Engineer: The target is a hydrolase: MIIAVDFDGTISRGEYPAIAGEQPYAGEVLRRLHEQGHYIIIWTCRTGERLLEAVNWLLERRIPFDRVNEHNPENIAQYGPGGRKVYAHCYIDDKNIGGFPGWIACQKEIERMETEYKTSRRHAL

The starting nanobody, numbered sequentially along its chain, is: QVQLVESGGGLVQPGGSLRLSCAASGFYFRYYYMNWVRQPPGKGLEWVSDISDDGSEKTYADSVEGRFTIIRDNDKKMVYLQMTSLKTEDTAVYYCARGIRLELLGKTLLNLAYEGQGTQVTVSS

Structure prediction before any mutation:
């Protein structure tokens, strides 16, 4: 599946623009999801130097991602040029209504969703 | 489980040619930029080339441009590296990798995942 993930407050801790550490299990879960073949898009409000700092921080920790603030190219081919909202099958953000459930809960839900997704959509995407 | 299997290496004289292959499985191959990297004897990893998800954009390191061609087959889930005019400096273990090359503020950043054992290329007179 395609997974869009916010950076500040979701992967990282600290008050913007500071990066004071990693949210519990963020890197471990993202590495596992990526090894399972999920496509990871970092979807962040950071730009310029602040974006470069976040990307370097992710690289230093070997936290995987496949795109930053861009659509998956296969979606562009299938549905045309997208708007500003990045298309994904699910979105992980600390600002979701109901709050951030934590990375372990996200992993469990994504694994459940993938079972349903593979049954209905795997050969189309 | 993501898998990448490199093959096609061998012993060749300077000026010779080889074609490397990479077989991919366990992920939706059409989503991903694909890369070749190499590790010369006693040195670190050196990025060689990448190819966009649909194959429309190809980029090469200066040291191989004009001599190497990256190719992909999305239906067969294969990546190839056609190497010509080989030099002794091209001696290395060659790996294919998922991931992207980012350019931010004039800096090139690489986020690559390595899953295979590589294939040895030896260029010797």
């Amino acid at each position: 599946m395609i997974i869009a993930v916010d950076f500040d407050g979701t992967i990282s801790r600290g008050e913007y623009p500071a990066i004071a550490g990693e949210q519990p299990y963020a890197g471990e879960v993202l590495r596992r999801l990526h090894e399972q073949g999920h496509y990871i898009i970092i979807w962040t409000c950071r730009t310029g130097e602040r974006l470069l700092e976040a990307v370097n921080w992710l690289l230093e920790r070997r936290i995987p991602f496949d795109r930053v603030n861009e659509h998956n190219p296969e979606n562009i081919a299938q549905y045309g040029p997208g708007g500003r909202k990045v298309y994904a099958h699910c979105y992980i953000d600390d600002k979701n209504i109901g709050g951030f459930p934590g990375w372990i809960a996200c992993q469990k839900e994504i694994e459940r969703m993938e079972t349903e997704y593979k049954t209905s959509r795997r050969h189309a995407l | 489980q993501v898998q990448l299997v490199e093959s096609g290496g061998g012993l060749v004289q300077p000026g010779g040619s080889l074609r490397l292959s990479c077989a991919a499985s366990g992920f939706y191959f059409r989503y991903y930029y694909m890369n070749w990297v190499r590790q010369p004897p006693g040195k670190g990893l050196e990025w060689v080339s990448d190819i966009s998800d649909d194959g429309s954009e190809k980029t090469y390191a200066d040291s191989v441009e004009g001599r190497f061609t990256i190719i992909r087959d999305n239906d067969k889930k294969m990546v190839y590296l056609q190497m010509t005019s080989l030099k002794t400096e091209d001696t290395a273990v060659y790996y294919c990798a998922r991931g992207i090359r980012l350019e931010l503020l004039g800096k090139t950043l690489l986020n690559l995942a390595y899953e295979g054992q590589g294939t040895q290329v030896t260029v010797s007179s």

All structures and outcomes here are computed, not measured, and real binding may differ.

What does Tyr28Trp/Tyr33Asp/Leu105Ile do to the binder? The tyrosines graze target Glu74 and Arg67 respectively, while Leu105 rests against target Gly48, Glu49 and Leu52.

Analyst: It is expected to hurt badly. No reliable pose emerges, so the blame cannot be divided. The starting design remains the parent sequence.

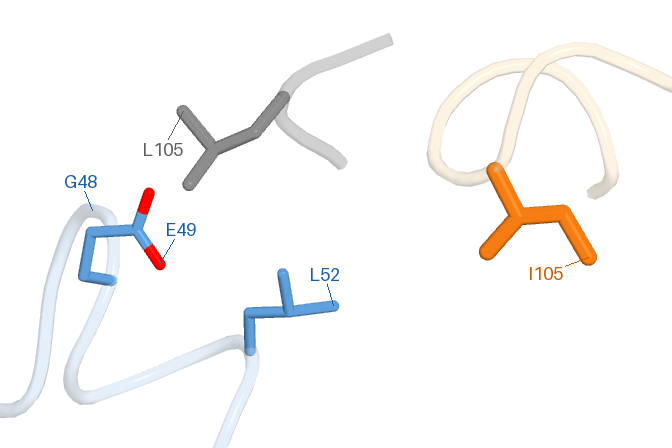
Leu105Ile is overlaid on the parent pose, with the old side chain gray, the new one orange, and target Gly48, Glu49 and Leu52 blue. Throughout, dashed lines are the polar contacts of just the one model drawn; the text goes by what most predictions agree on, which may be fewer bonds.

Engineer: What about Glu57Thr/Leu109Tyr/Asn111Val? Glu57 has no stable contact, Leu109 touches target Val55 and Leu59, and Asn111 meets target Leu59 and Phe65, hydrogen-bonding to the latter's backbone.

Analyst: This variant underperforms in silico, and its placement is uncertain. Valine's side chain cannot hydrogen-bond, which may contribute.

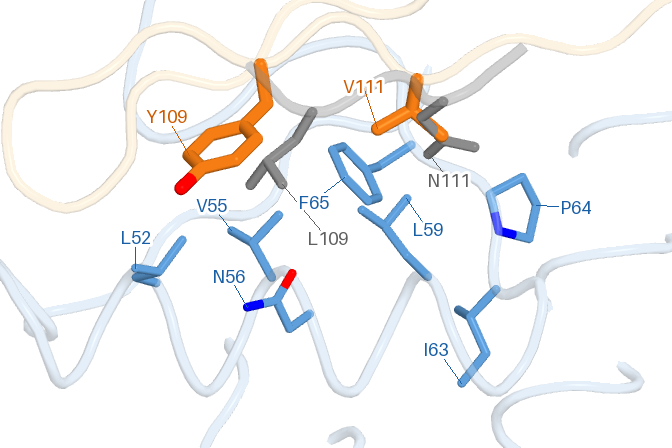
Leu109Tyr/Asn111Val is overlaid on the parent pose near target Val55, Leu59 and Phe65.

Engineer: And Phe27Ile/Tyr32Ile/Arg98Lys? Phe27 touches target Gly37. Tyr32 hydrogen-bonds to the target backbone at Gly37 and His38 and leans on Tyr39 and Asp66. Arg98 hydrogen-bonds to target His34's backbone and side chain.

Analyst: It is expected to reduce affinity sharply, and there is no dependable pose. Lysine may fail to reproduce arginine's hydrogen bonds, though that swap is not isolated.

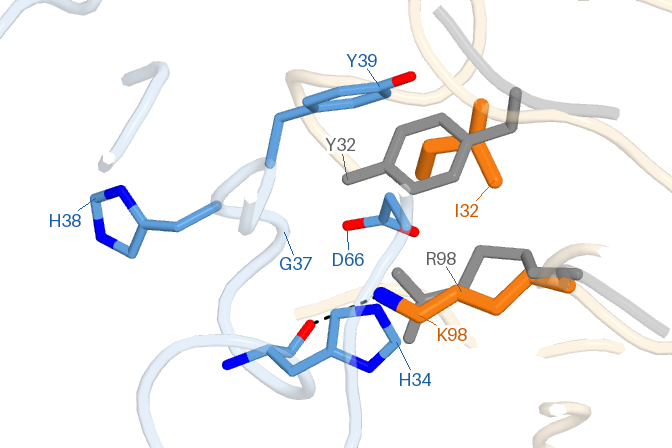
Tyr32Ile/Arg98Lys appears with target His34, Gly37, His38, Tyr39 and Asp66.

Engineer: What if that same binder tyrosine changes alone, as Tyr32Ser?

Analyst: That is expected to help greatly, and it becomes the parent sequence. Ser32 only grazes target Tyr39, but binder Tyr28 now lies against target Met1 and Tyr39 and hydrogen-bonds to Met1's backbone. Removing the bulky ring probably lets the loop settle differently, outweighing the lost bonds.

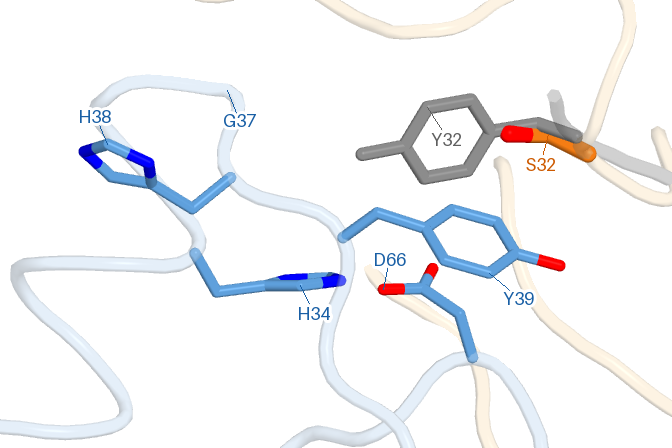
Tyr32Ser is shown beside target Gly37, His38, Tyr39 and Asp66.

Engineer: How does Ile100Pro/Leu104Ile/Ala113Ser fare? Ile100 contacts target Phe65 and Asp66, Leu104 sits on the target helix at Leu51, Leu52 and Val55, and Ala113 brushes target His34.

Analyst: It outperforms the parent sequence in silico, and all three swaps carry forward. Pro100 and Ile104 keep the same partners, while Ser113 hydrogen-bonds to target His34. Binder Leu102 gains target Val68, and binder Leu105 loses target Leu52. The new bond or a proline-stiffened loop could explain the gain.

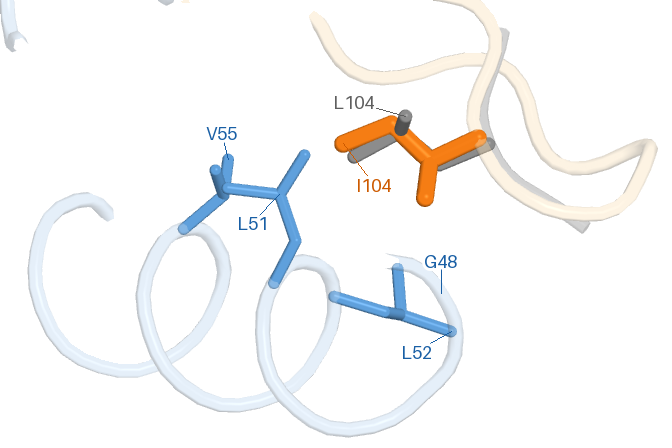
Leu104Ile faces target Gly48, Leu51, Leu52 and Val55.

Engineer: What of Ile104Leu/Leu109Tyr/Asn111Phe? Ile104 holds that helical patch, and Leu109 touches target Leu52, Val55 and Leu59. Asn111, still against target Leu59 and Phe65, now bonds to target Ile63's backbone.

Analyst: This is expected to hurt severely, with no trustworthy pose. Two aromatic rings may crowd the helix, and phenylalanine cannot supply asparagine's hydrogen bond.

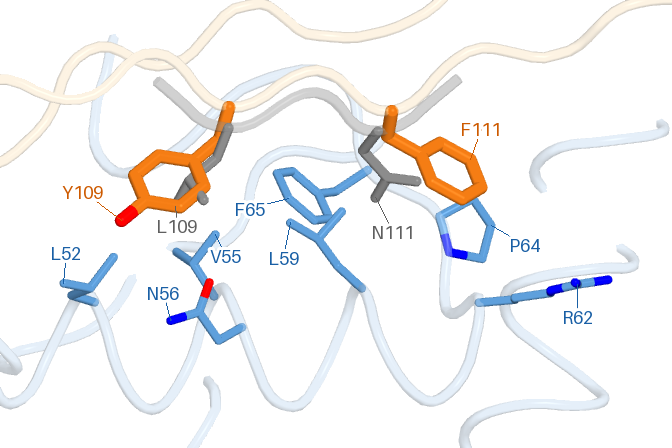
Leu109Tyr/Asn111Phe is drawn with target Leu52, Val55, Leu59 and Phe65.

Engineer: And Leu110Gln, where the leucine only skims target Leu59?

Analyst: It underperforms by a wide margin in silico. Gln110 also skims that residue, and binder Leu105 regains target Leu52. However, binder Tyr28 loses its bond to target Met1, and binder Tyr31 leaves target Asn72. A polar residue here may shift the binder's seating indirectly.

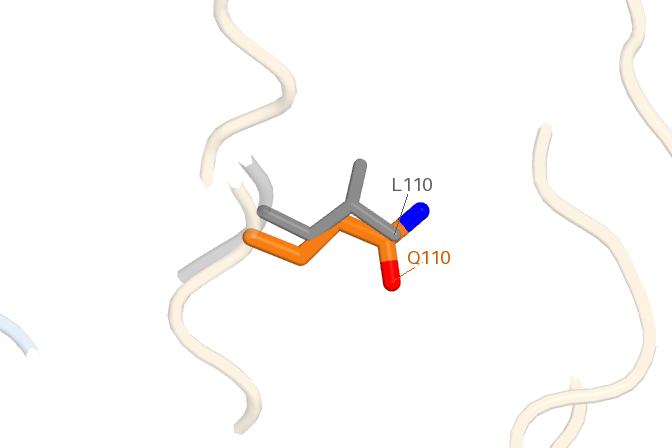
Leu110Gln is shown with no target residue close enough to draw.

Engineer: What does Thr108Val do? The threonine has no lasting target contact.

Analyst: Predicted affinity is essentially unchanged, so the parent sequence keeps Thr108. Valine finds no steady partner either, suggesting the hydroxyl matters little.

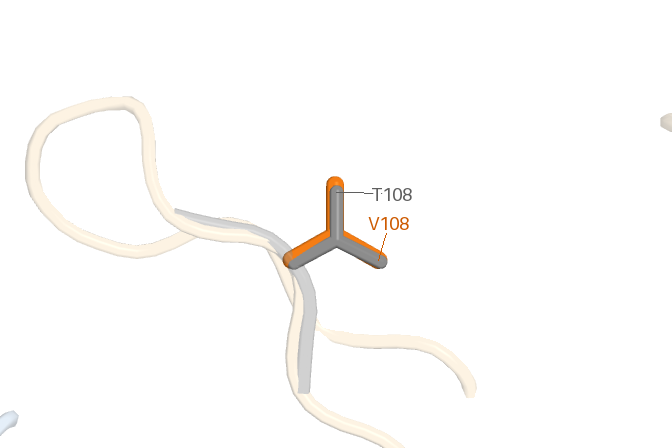
Thr108Val appears without any target residue in drawing range.

Engineer: How about Tyr31Lys/Ile104Leu/Leu105Thr? Tyr31 lies against target Tyr39, Asn72, Pro73 and Glu74, with a backbone hydrogen bond to Tyr39 and another bond to Glu74. Ile104 covers its helical patch, and Leu105 touches target Gly48 and Glu49.

Analyst: Affinity is expected to fall steeply, and the binder cannot be placed with confidence. Losing a ring that bridges two target segments is a plausible cause, though the other swaps may contribute.

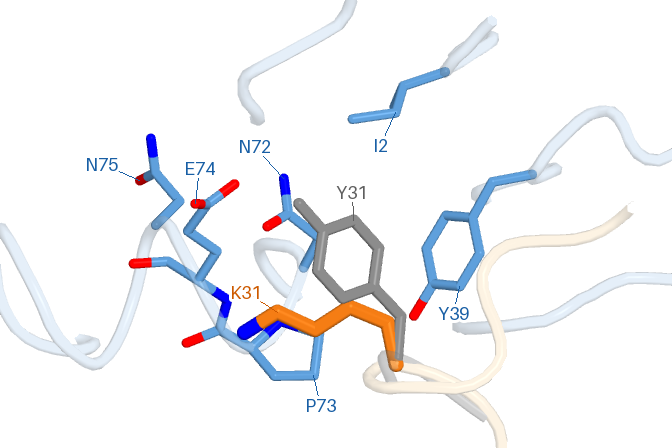
Tyr31Lys is overlaid on the parent pose near target Tyr39, Asn72, Pro73 and Glu74.

Engineer: And Asn111Tyr alone, replacing the residue that touches target Leu59 and Phe65 and bonds to Ile63's backbone?

Analyst: It is expected to hurt greatly. Tyr111 contacts target Leu59, Arg62 and Pro64, but gives up Phe65 and the hydrogen bond. This site seems to suit a compact polar group that can pair with the backbone, consistent with the valine and phenylalanine variants.

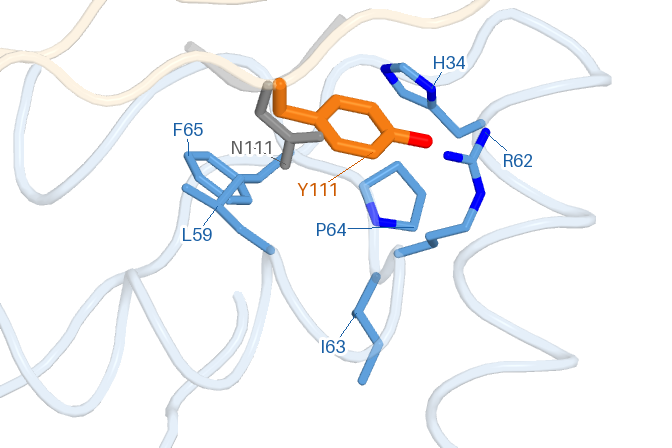
Asn111Tyr sits among target Leu59, Arg62, Ile63, Pro64 and Phe65.

Engineer: What happens with Gly26Phe/Tyr28Asp/Leu110Ile? Gly26 grazes target Gln36 and Gly37, and Leu110 grazes target Leu59. Tyr28 covers target Met1, Ile2 and Tyr39 and bonds to Met1's backbone.

Analyst: The variant heavily underperforms in silico. Phe26 and Ile110 remain marginal contacts, while Asp28 merely brushes target Tyr39. Binder Tyr31 also loses its hold on target Tyr39 and Asn72. A short, charged side chain probably suits this largely hydrophobic patch poorly, although it is not tested alone.

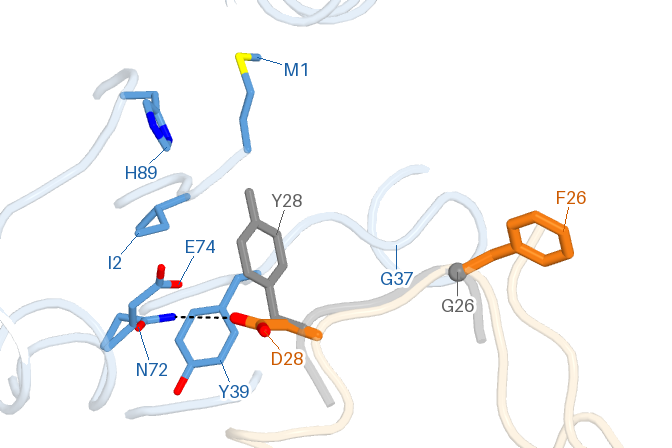
Gly26Phe/Tyr28Asp is shown with target Met1, Ile2, Gly37 and Tyr39.

Engineer: And Arg30Ser/Ser52Asn/Leu110Tyr? Binder Arg30 and Ser52 have no steady partners, and Leu110 still skims target Leu59.

Analyst: Together they are expected to enhance affinity, and all three join the parent sequence. Ser30 grazes target Pro73, Asn52 has no stable contact, and Tyr110 stays at the edge of target Leu59. Binder Leu109 loses target Leu52. These contacts do not explain the gain.

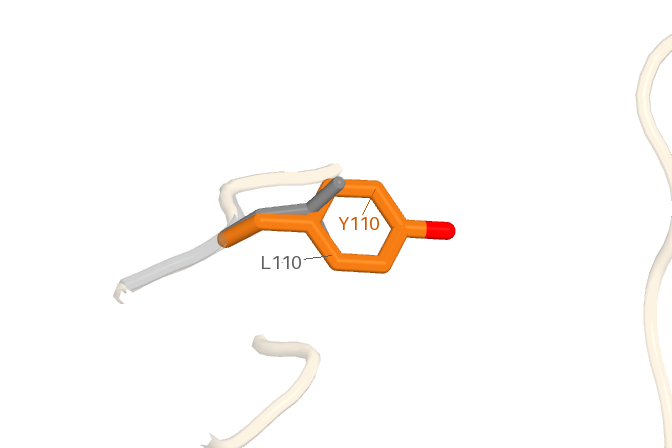
Leu110Tyr is pictured with no target residue near enough to include.

Engineer: What about Ser30Ile, given the serine's faint contact with target Pro73?

Analyst: It underperforms in silico. Ile30 makes no lasting contact, so it may leave a hydrophobic group exposed for no return.

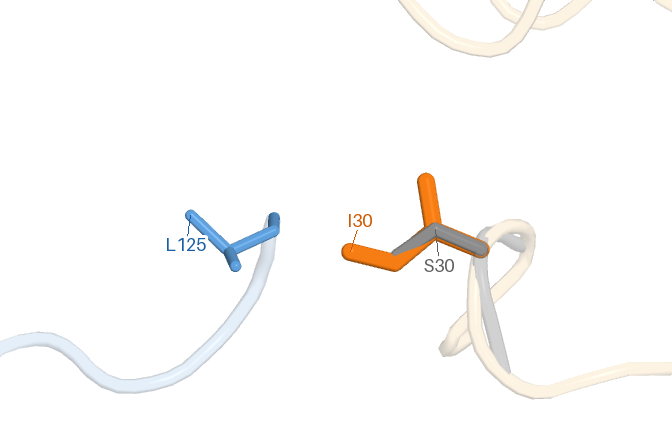
Ser30Ile is drawn with target Leu125.

Engineer: How does Pro100Ile/Leu109Phe/Ser113Pro do? Pro100 rests on target Phe65 and Asp66, Leu109 on target Val55 and Leu59, and Ser113 bonds to target His34.

Analyst: It is expected to reduce affinity substantially. Ile100 adds target Arg67, Phe109 adds target Leu52 and Asn56, and Pro113 trades the hydrogen bond for contact with target Pro64. Binder Arg98 gains a salt bridge to target Asp66 and a bond to His38's backbone, while binder Tyr114 bonds to target Arg31's backbone. More contacts need not mean a better fit: the lost serine bond or an altered loop shape may outweigh them.

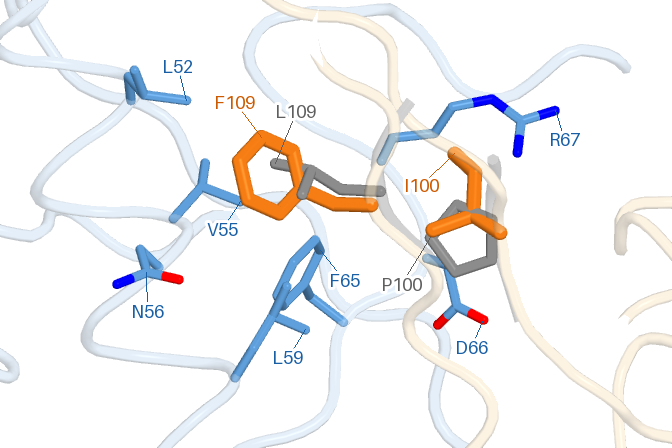
Pro100Ile/Leu109Phe appears with target Leu52, Val55, Asn56, Leu59, Phe65, Asp66 and Arg67.

Engineer: And Phe27Thr, where the ring lies on target Gly37?

Analyst: This is expected to hurt badly. Thr27 has no steady contact, binder Val2 stops packing against target Glu35, and binder Tyr31 loses its bond to target Glu74, although binder Arg98 gains a salt bridge to target Asp66. Glycine leaves its backbone accessible to a flat ring, which may also brace neighboring binder residues.

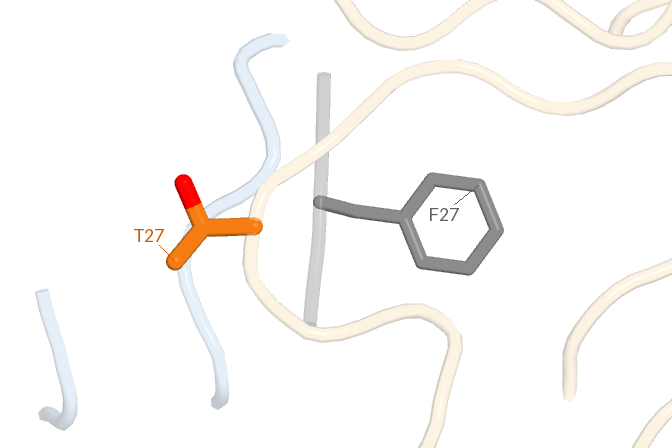
Phe27Thr is shown with the earlier binder overlaid on the new pose and no target residue in range.

Engineer: What of Ile104Ala/Leu109Tyr/Asn111Phe? Between them, the old residues cover target Leu51, Leu52, Val55, Leu59 and Phe65 and bond to Ile63's backbone.

Analyst: It falls far behind the parent sequence in silico, without a reliable pose. The same aromatic pair fares poorly with either leucine or alanine at binder position 104, which casts suspicion on the pair.

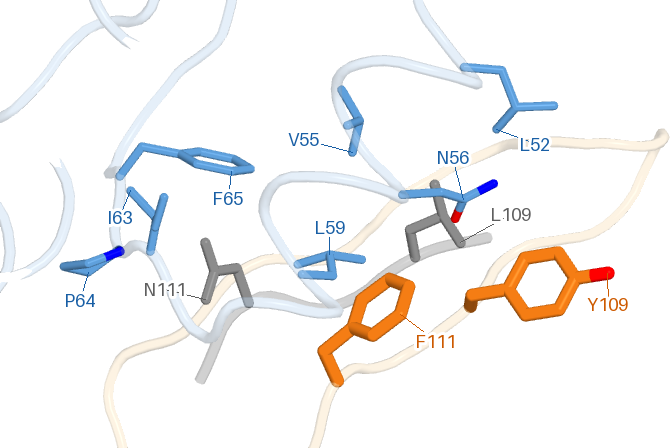
Leu109Tyr/Asn111Phe is overlaid on the parent pose beside target Val55, Leu59, Ile63 and Phe65.

Engineer: And Asp53Pro/Pro100Ile/Ile104Leu? Asp53 forms a salt bridge with target Arg67 and touches Pro73. Pro100 meets target Phe65 and Asp66, and Ile104 meets target Leu51, Leu52 and Val55.

Analyst: It is expected to reduce affinity. The packing partners persist and Ile100 adds target Arg67, but Pro53 cannot form the salt bridge. That loss may matter, as may reversing two previously retained swaps.

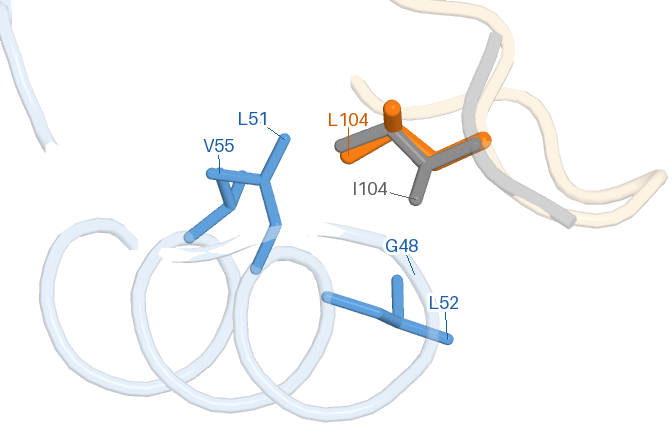
Ile104Leu lies beside target Gly48, Leu51, Leu52 and Val55.

Engineer: Which design is best overall?

Analyst: The one carrying Arg30Ser/Tyr32Ser/Ser52Asn/Ile100Pro/Leu104Ile/Leu110Tyr/Ala113Ser far outperforms the start in silico, with a confidently predicted interface: QVQLVESGGGLVQPGGSLRLSCAASGFYFSYSYMNWVRQPPGKGLEWVSDINDDGSEKTYADSVEGRFTIIRDNDKKMVYLQMTSLKTEDTAVYYCARGPRLEILGKTLYNLSYEGQGTQVTVSS

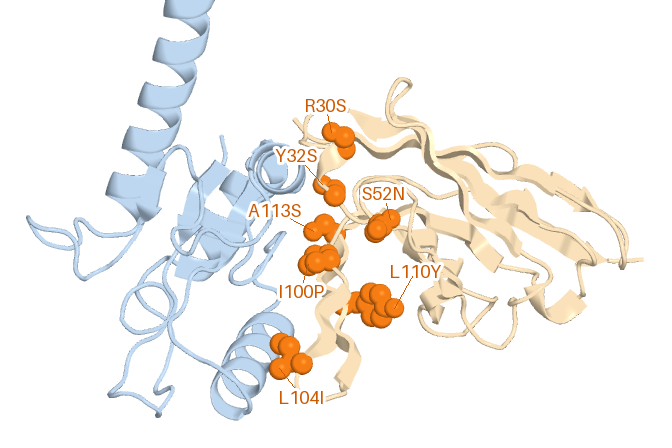
The final complex shows the target in pale blue and the binder in pale orange, with changed side chains as orange spheres.

Engineer: What does this target want from a binder?

Analyst: The predictions favor aromatic residues at binder positions 27, 28 and 31, covering target Gly37, the Met1/Ile2/Tyr39 patch and the stretch from Asn72 to Glu74, with small serines at binder positions 30 and 32. They favor aliphatic side chains at 104, 105 and 109 along the target surface from Gly48 to Leu59, and binder Pro100 and Leu102 against target Phe65.

The preferred polar anchors are binder Arg98 and Ser113 on target His34, binder Asn111 on the target backbone, and binder Asp53 opposite target Arg67. Several of these preferences rest only on grouped swaps.

Single swaps argue against threonine at binder position 27, isoleucine at 30, glutamine at 110 and tyrosine at 111. Less directly, the predictions also discourage charged residues at 28 and 31 and aromatic bulk at 109.